Designing a minibinder against the 5'-3' exonuclease domain of Thermus thermophilus DNA polymerase I

A phenylalanine sits on a helical face of the target, among leucines, a methionine and several charged side chains. That target is the 5'-3' exonuclease domain of the thermostable DNA polymerase I from Thermus thermophilus, and its partner here is a 92-residue minibinder. All structures and binding effects below are model predictions, and experiments might tell a different story.

Target sequence: RPEQWVDYRALAGDPSDNIPGVKGIGEKTAQRLIREWGSLENLFQHLDQVKPSLREKLQAGMEALALSRKLSQVHTDLPLEVDFG

Starting binder: SEEEREREEFLRDVKILFFILIRKFKELEKKGNNKFKEFRKKLSKKVKEAKSVEELKELLKSVVEKVKGVPDSEVKKVRKQIKLIALVLSQQ

Co-folded model of the target and the binder:
Amino acid sequence: RPEQWVDYRALAGDPSDNIPGVKGIGEKTAQRLIREWGSLENLFQHLDQVKPSLREKLQAGMEALALSRKLSQVHTDLPLEVDFG
Amino acid sequence: SEEEREREEFLRDVKILFFILIRKFKELEKKGNNKFKEFRKKLSKKVKEAKSVEELKELLKSVVEKVKGVPDSEVKKVRKQIKLIALVLSQQ
Repeated sequence: RPEQWVDYRALAGDPSDNIPGVKGIGEKTAQRLIREWGSLENLFQHLDQVKPSLREKLQAGMEALALSRKLSQVHTDLPLEVDFG
Repeated sequence: SEEEREREEFLRDVKILFFILIRKFKELEKKGNNKFKEFRKKLSKKVKEAKSVEELKELLKSVVEKVKGVPDSEVKKVRKQIKLIALVLSQQ
């Protein structure tokens, strides 16, 4: 399905569109994960059912992707302040 | 549009970070700390149903309040993930 292609590319990477993918996750594993779980959103809802080594790669890869997007933006908003007391 | 697509991908990415946060709460429950179990269940449902970044910002505020005043040794990994989500959301 087309929406699964977007999620697949996020995992496997796509150099032609400057998508690095998740380190340690190749095309075969990315295809299996998307086929098995349907989407990245659903995959991440069920991380406890994923092999621990693969889970750590997925977490690190998506955290890095989200942070990379933040670092490439011009500062446009005030930071969200958090205080735990 | 491309702008709409980027907004949807960002929403997805933030939700993914929240599901990682929810897993950190589940790790506490596996160790016998059930203090946050009902909150975590409600959070999971609200994250799934959220349709905007603004909703996710409000959810993050409720998570911060839930762990406020708790000893850091108890919720260190949860707070680390909260700070990452807050940093990511600050680009909006």

The binder's helix 1 lays Ile16, Phe19 and Ile20 against that phenylalanine, target Phe44. Helix 4 meets target Glu63, Ala66 and Leu67, and joins helix 3 and the intervening loop around target Phe84. Each variant is made from and compared with the baseline, the best design so far, which is initially this one.

1. L17H and R79I change two binder helices at once. Leu17 in helix 1 rests against target Glu63 and Ala66, and Arg79 in helix 4 against target Phe84. The variant scores level with the baseline and is set aside. Its placement on the target is uncertain, so contacts cannot explain the tie.

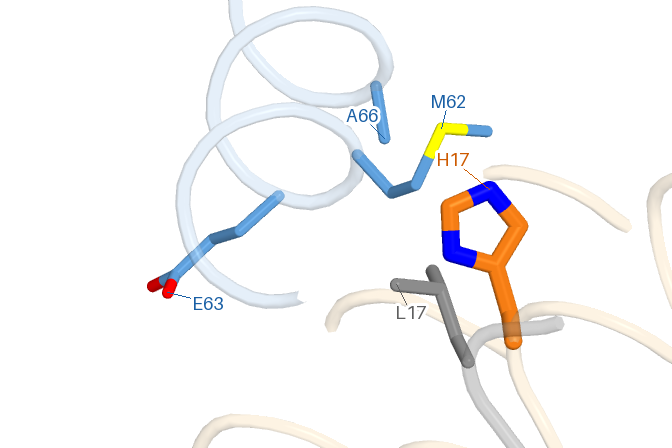
L17H near target Met62, Glu63 and Ala66, with the old side chain gray, the new one orange and target residues blue. In every panel, a dashed line is a polar contact in that particular model; the text goes by what most predictions agree on, which may be fewer bonds.

2. S90K replaces a serine in the binder's tail that hydrogen-bonds to target Lys70 and touches Pro79. Predicted binding is essentially unchanged, and the serine stays. The lysine only grazes target Leu78, Pro79 and Leu80, while binder Phe10 picks up target Lys70, perhaps offsetting the lost bond.

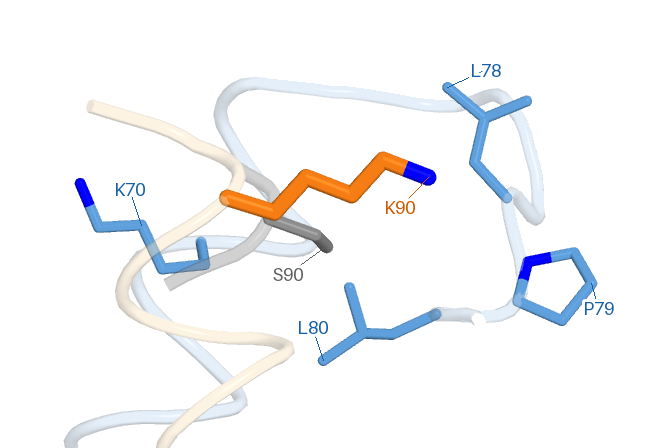
S90K beside target Lys70, Leu78, Pro79 and Leu80.

3. Q91R alters the next tail residue, which lightly brushes target Arg69, Gln73 and Thr76. The result is a tie, leaving the baseline in place. The arginine forms a salt bridge with target Asp77, but binder Asp13 loses its bridge to target Arg69, so one ion pair may simply replace another.

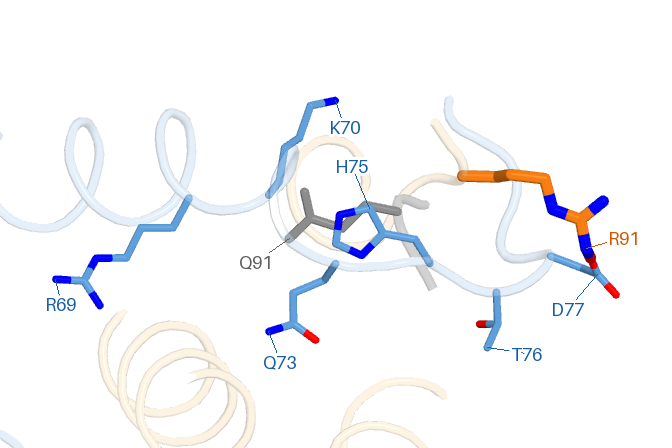
Q91R with target Arg69, Gln73, Thr76 and Asp77.

4. R23K, A86F and Q92Y come together. Binder Arg23 in helix 1 lies against target Leu47 and Arg55, Ala86 in helix 4 skims target Leu80 and Val82, and terminal Gln92 has no regular partner. This variant scores below the baseline. It has no reliably modelled position on the target, and no single change can be blamed.

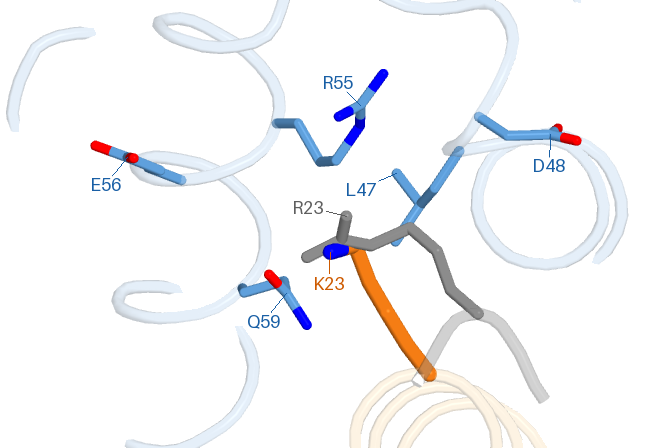
R23K among target Leu47, Asp48, Arg55 and Gln59.

5. I16W, R79W and A86N introduce two tryptophans and an amide. Binder Ile16 nestles among target Leu40, Phe44 and Met62, while Arg79 touches target Phe84 and Ala86 just reaches target Leu80 and Val82. The outcome is a predicted loss, with the docking left uncertain. Tryptophan may be too large for the isoleucine's niche, though either companion could be responsible.

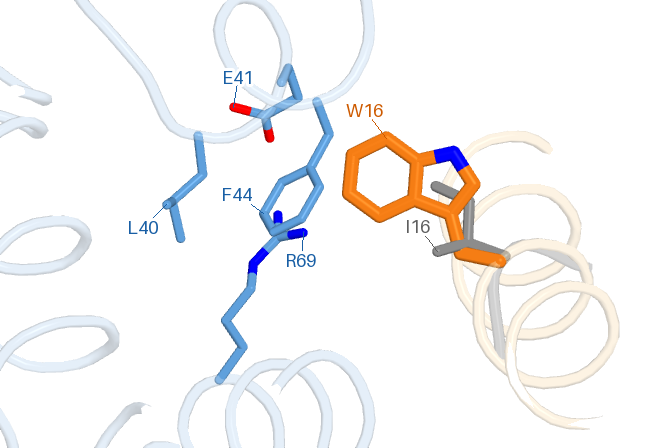
I16W with target Leu40, Glu41, Phe44 and Arg69, the old binder superimposed on the new pose.

6. I20Y is paired with G69I. Binder Ile20 contacts target Phe44, Gln59 and Glu63, and the loop residue Gly69 shares a main-chain hydrogen bond with target Phe84. The pair scores below the baseline and yields no dependable complex. Tyrosine could crowd the interface, or a branched residue could strain a loop suited to glycine.

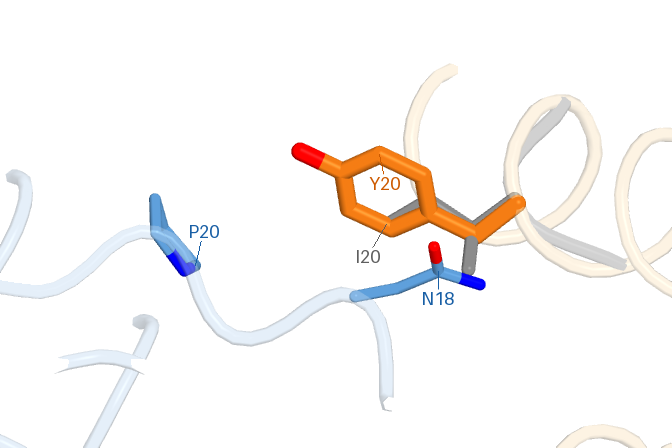
I20Y with target Asn18 and Pro20, the old binder superimposed on the new pose.

7. L87I moves the branch point of a helix 4 side chain that touches target Leu67. There is no appreciable predicted gain or loss, so leucine remains. The isoleucine contacts target Lys70 and Leu80 instead, apparently an even trade.

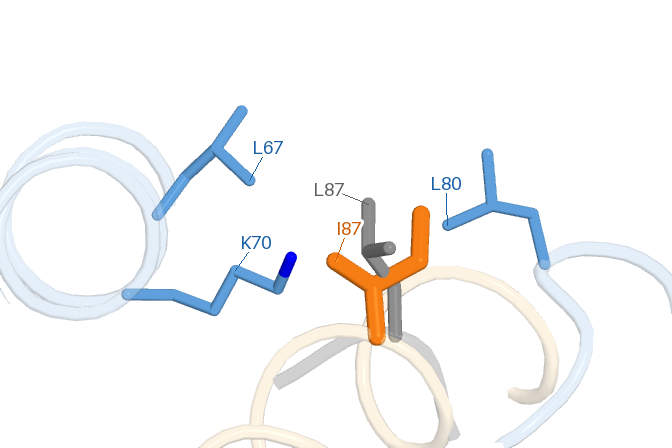
L87I alongside target Leu67, Lys70 and Leu80.

8. F19Q and R23Y sit a turn apart on helix 1. Binder Phe19 lies against target Phe44 and Gln45, and Arg23 against target Leu47 and the similarly charged Arg55. The variant scores slightly above the baseline and replaces it. Gln19 keeps the old partners. Tyr23 contacts target Leu47, Asp48 and Arg55, hydrogen-bonding to the last, and binder Lys24 gains a hydrogen bond to target Gln59. Relief of charge repulsion is a plausible reason, although neither change is tested alone.

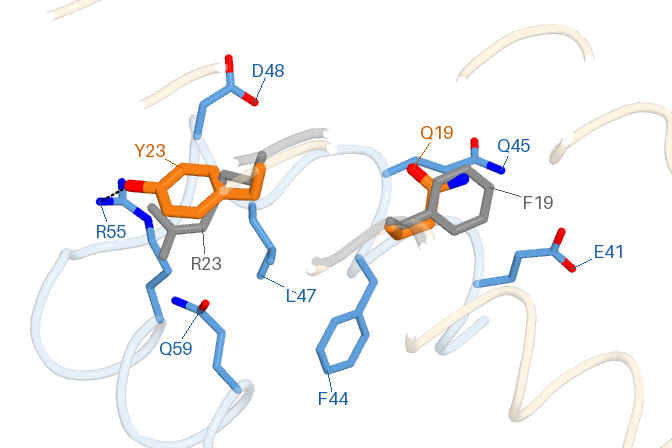
R23Y and F19Q facing target Phe44, Gln45, Leu47, Asp48 and Arg55.

9. R79K shortens the binder arginine that now both touches target Phe84 and hydrogen-bonds to its backbone. The prediction hardly moves, and the change is not kept. Lysine retains the contact without the hydrogen bond, suggesting that the bond contributes little.

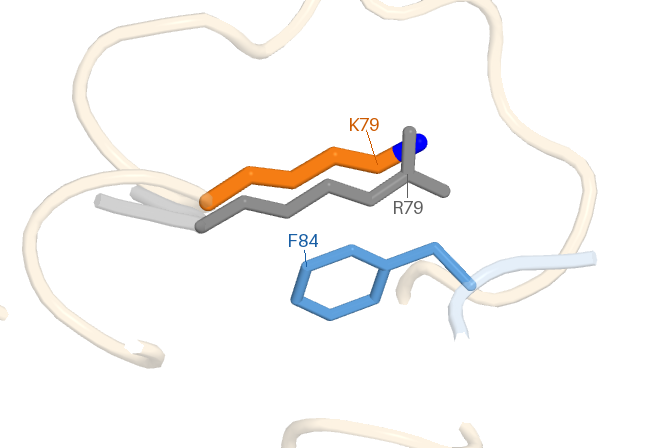
R79K next to target Phe84.

10. I82V trims another helix 4 residue resting on target Phe84. It scores about even with the baseline, which stands. Valine still reaches the same residue, so the extra carbon seems dispensable.

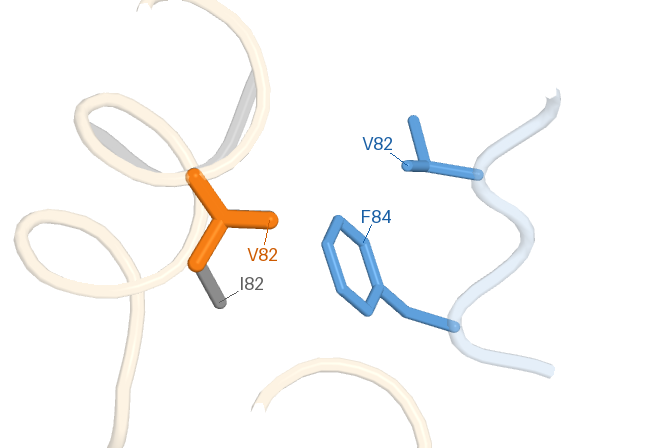
I82V near target Val82 and Phe84.

11. Q19Y puts a ring back where the binder's glutamine meets target Phe44 and Gln45. This brings a predicted gain and becomes the baseline. Tyr19 lies against target Glu41, Phe44 and Gln45 and hydrogen-bonds to Glu41 and Gln45. Tyrosine probably suits this boundary because it offers both a ring for the nonpolar surface and a hydroxyl for the polar rim.

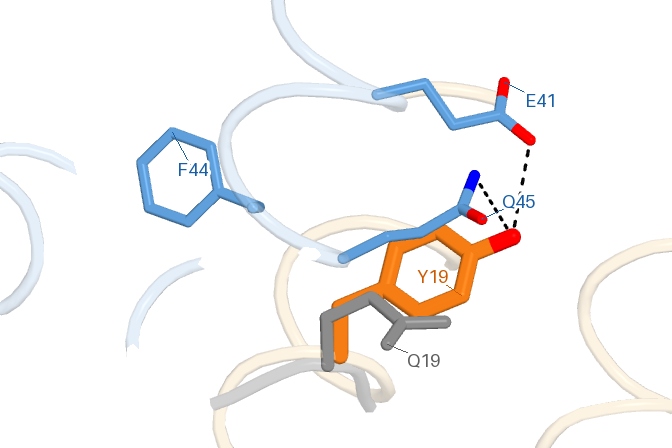
Q19Y with target Glu41, Phe44 and Gln45.

12. I20K and L84N make two hydrophobic binder positions polar. Ile20 currently touches target Phe44 and Gln59, and Leu84 in helix 4 touches target Glu63 and Leu67. The predicted loss is large, and the binder can no longer be placed with confidence. Burying a charge or an amide is costly without polar partners, which may be the trouble at either position or both.

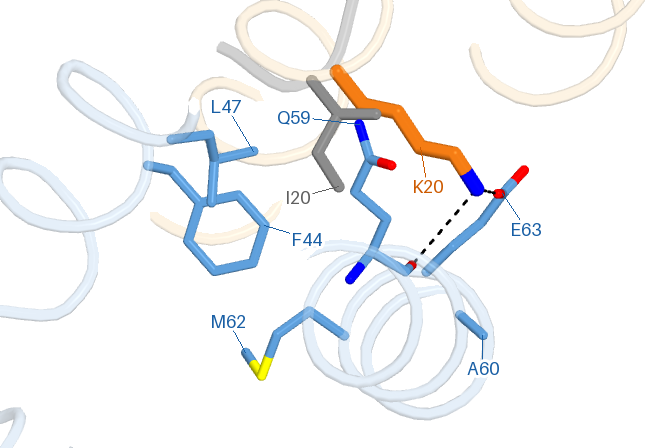
I20K among target Phe44, Leu47, Gln59, Met62 and Glu63.

13. K15H, L84M and Q91W span the interface. Binder Lys15 forms a salt bridge with target Glu41, Leu84 contacts target Glu63 and Leu67, and Gln91 now leans on target Lys70. Together they score below the baseline. His15 scarcely reaches target Glu41, and Met84 keeps only target Leu67. Trp91 spreads over target Lys70, Leu71, Gln73, Val74 and His75, hydrogen-bonding to the histidine. Extra contact at the tail apparently fails to make up for losses nearer the centre, including that between binder Leu17 and target Ala66.

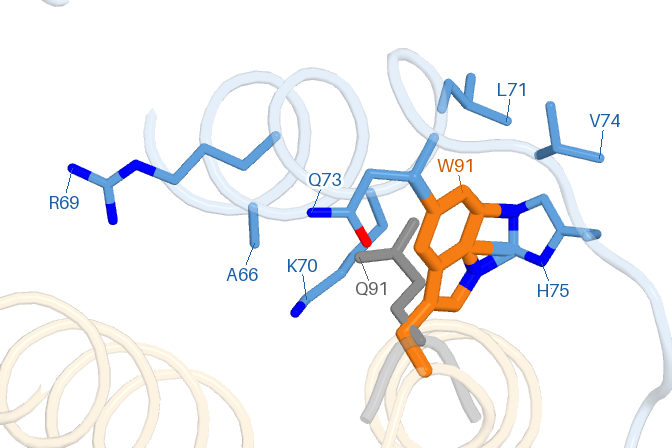
Q91W beside target Lys70, Leu71, Gln73, Val74 and His75.

14. K24Q removes the charge from a helix 1 residue hydrogen-bonded to target Gln59. The effect is neutral in the prediction, and the baseline is retained. Glutamine bonds to the same partner, so the charge appears unnecessary.

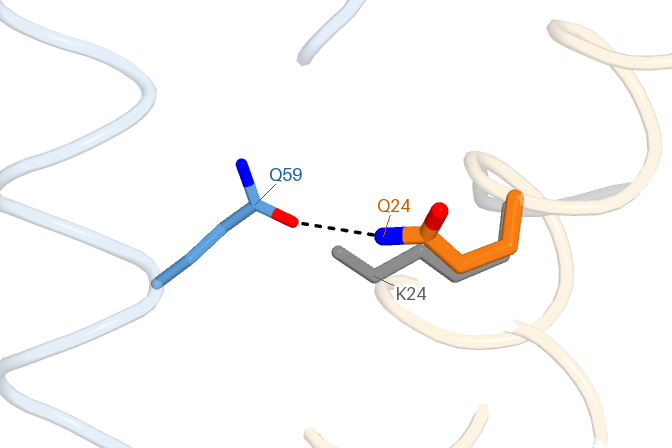
K24Q opposite target Gln59.

15. D13E and Q81R now accompany K24Q. Binder Asp13 in helix 1 pairs with target Arg69, Gln81 in helix 4 is only marginally in contact with target Glu63, and Lys24 bonds to target Gln59. The variant scores far above the baseline, and all three changes carry forward. The binder shifts: Glu13 keeps the bridge and also touches target Ala66, Arg81 forms a salt bridge with target Glu63, and Gln24 nearly lets go of target Gln59. Binder Ile20 regains target Glu63, while Lys15 loses its bridge. Since K24Q alone is neutral, the longer reach at 13 and the new charge at 81 are the likelier causes, though their shares cannot be separated.

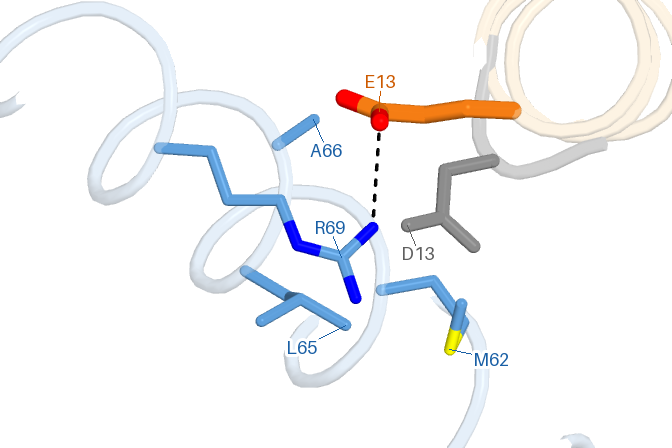
D13E with target Met62, Leu65, Ala66 and Arg69.

16. Y23F comes with K30R and K42E. Binder Tyr23 contacts target Leu47 and Asp48 and hydrogen-bonds to Arg55; binder Lys30 lies near that same arginine, and Lys42 in helix 2 makes no lasting target contact. The variant scores level and is not adopted. Phe23 keeps the tyrosine's neighbours without the hydrogen bond, and neither Arg30 nor Glu42 engages the target. At 23, the ring may matter more than the hydroxyl.

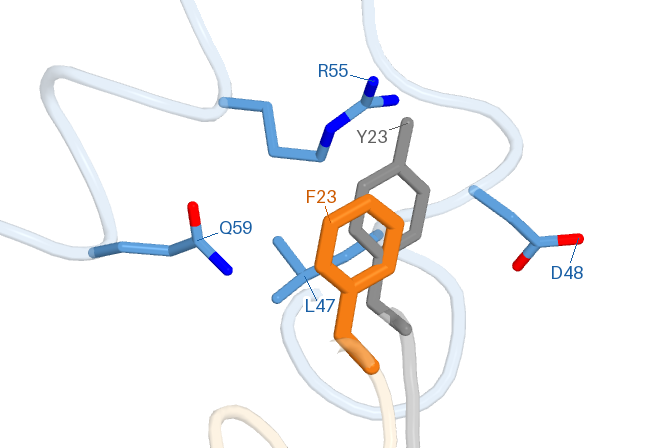
Y23F against target Leu47, Asp48, Arg55 and Gln59.

17. E13F, I16R and R81I redistribute the binder's charges. Glu13 and Arg81 form salt bridges with target Arg69 and Glu63 respectively, and Ile16 sits among target Leu40, Phe44 and Met62. A large predicted loss follows. In a shifted pose, Phe13 contacts target Met62, Leu65, Ala66 and Arg69, Ile81 hardly meets target Glu63, and Arg16 occupies the isoleucine's niche. Removing both bridges while putting a charge on a hydrophobic patch is probably costly, however much surface stays in contact.

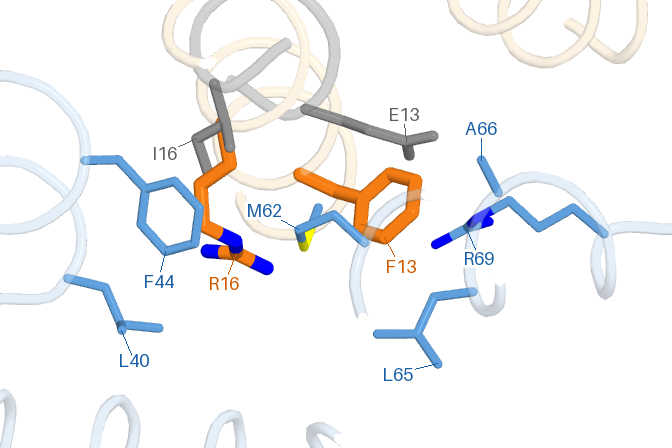
I16R and E13F with target Leu40, Phe44, Met62, Ala66 and Arg69.

18. S90Q lengthens a tail residue that now makes a backbone hydrogen bond with target Lys70. Predicted binding stays about the same, and so does the baseline. The bond survives, as one would expect if it does not rely on the serine side chain.

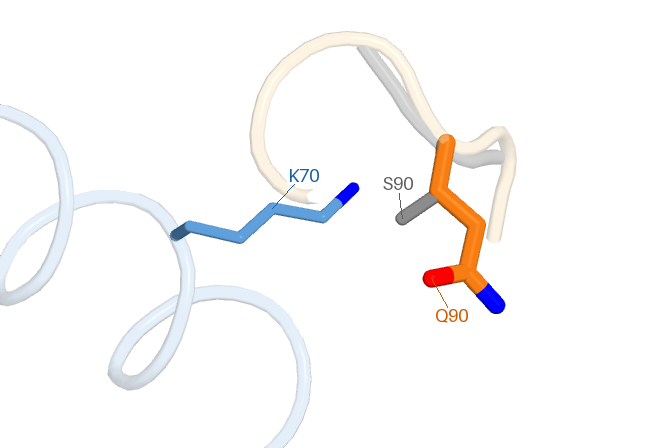
S90Q beside target Lys70.

19. Y23F returns with K37A and R81K. Binder Tyr23 meets target Leu47, Asp48 and Arg55, Lys37 in helix 2 has no settled target partner, and Arg81 pairs with target Glu63. The variant ties with the baseline and is not kept. Phe23 again preserves the packing, and Lys81 maintains the salt bridge, suggesting that either positive side chain can serve.

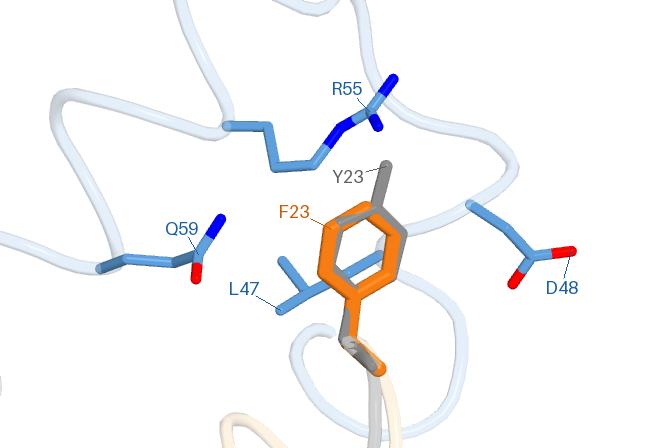
Y23F near target Leu47, Asp48, Arg55 and Gln59.

The best design is variant 15, which scores far above the start and has a confidently predicted interface. It carries D13E, F19Y (by way of glutamine), R23Y, K24Q and Q81R.

Final binder: SEEEREREEFLREVKILFYILIYQFKELEKKGNNKFKEFRKKLSKKVKEAKSVEELKELLKSVVEKVKGVPDSEVKKVRKRIKLIALVLSQQ

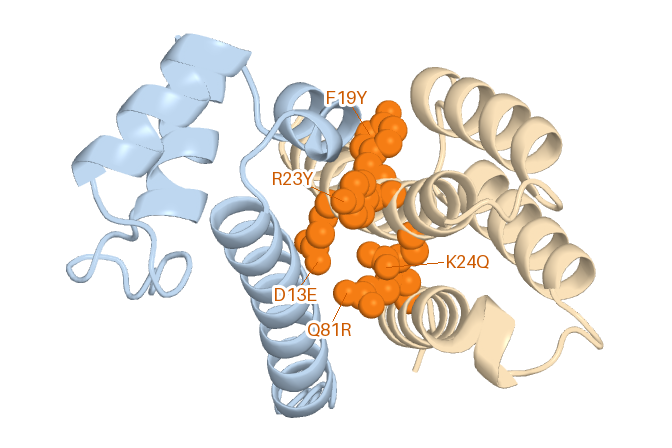
The final complex, with the target pale blue, the binder pale orange and side chains that differ from the start as orange spheres.

The predictions favor a hydrophobic centre on helix 1, with binder Ile16 and Ile20 against target Phe44 and its neighbours. Binder Leu17, Leu84 and Val88 extend that surface over target Glu63, Ala66 and Leu67. Beside the centre, the predictions favor tyrosine at binder 19, facing target Phe44 and Gln45, and an uncharged ring, tyrosine or phenylalanine, at binder 23, facing target Leu47 and Arg55. They also favor complementary charges with enough reach: glutamate at binder 13 for target Arg69, and arginine or lysine at binder 81 for target Glu63.

Single changes in the binder's tail or around target Phe84 bring little predicted benefit. The things to avoid, judging only from combined changes, are charged or bulky aromatic residues at binder 16 and 20, replacing the leucine at 84, and trading the salt bridges at 13 and 81 for hydrophobic side chains.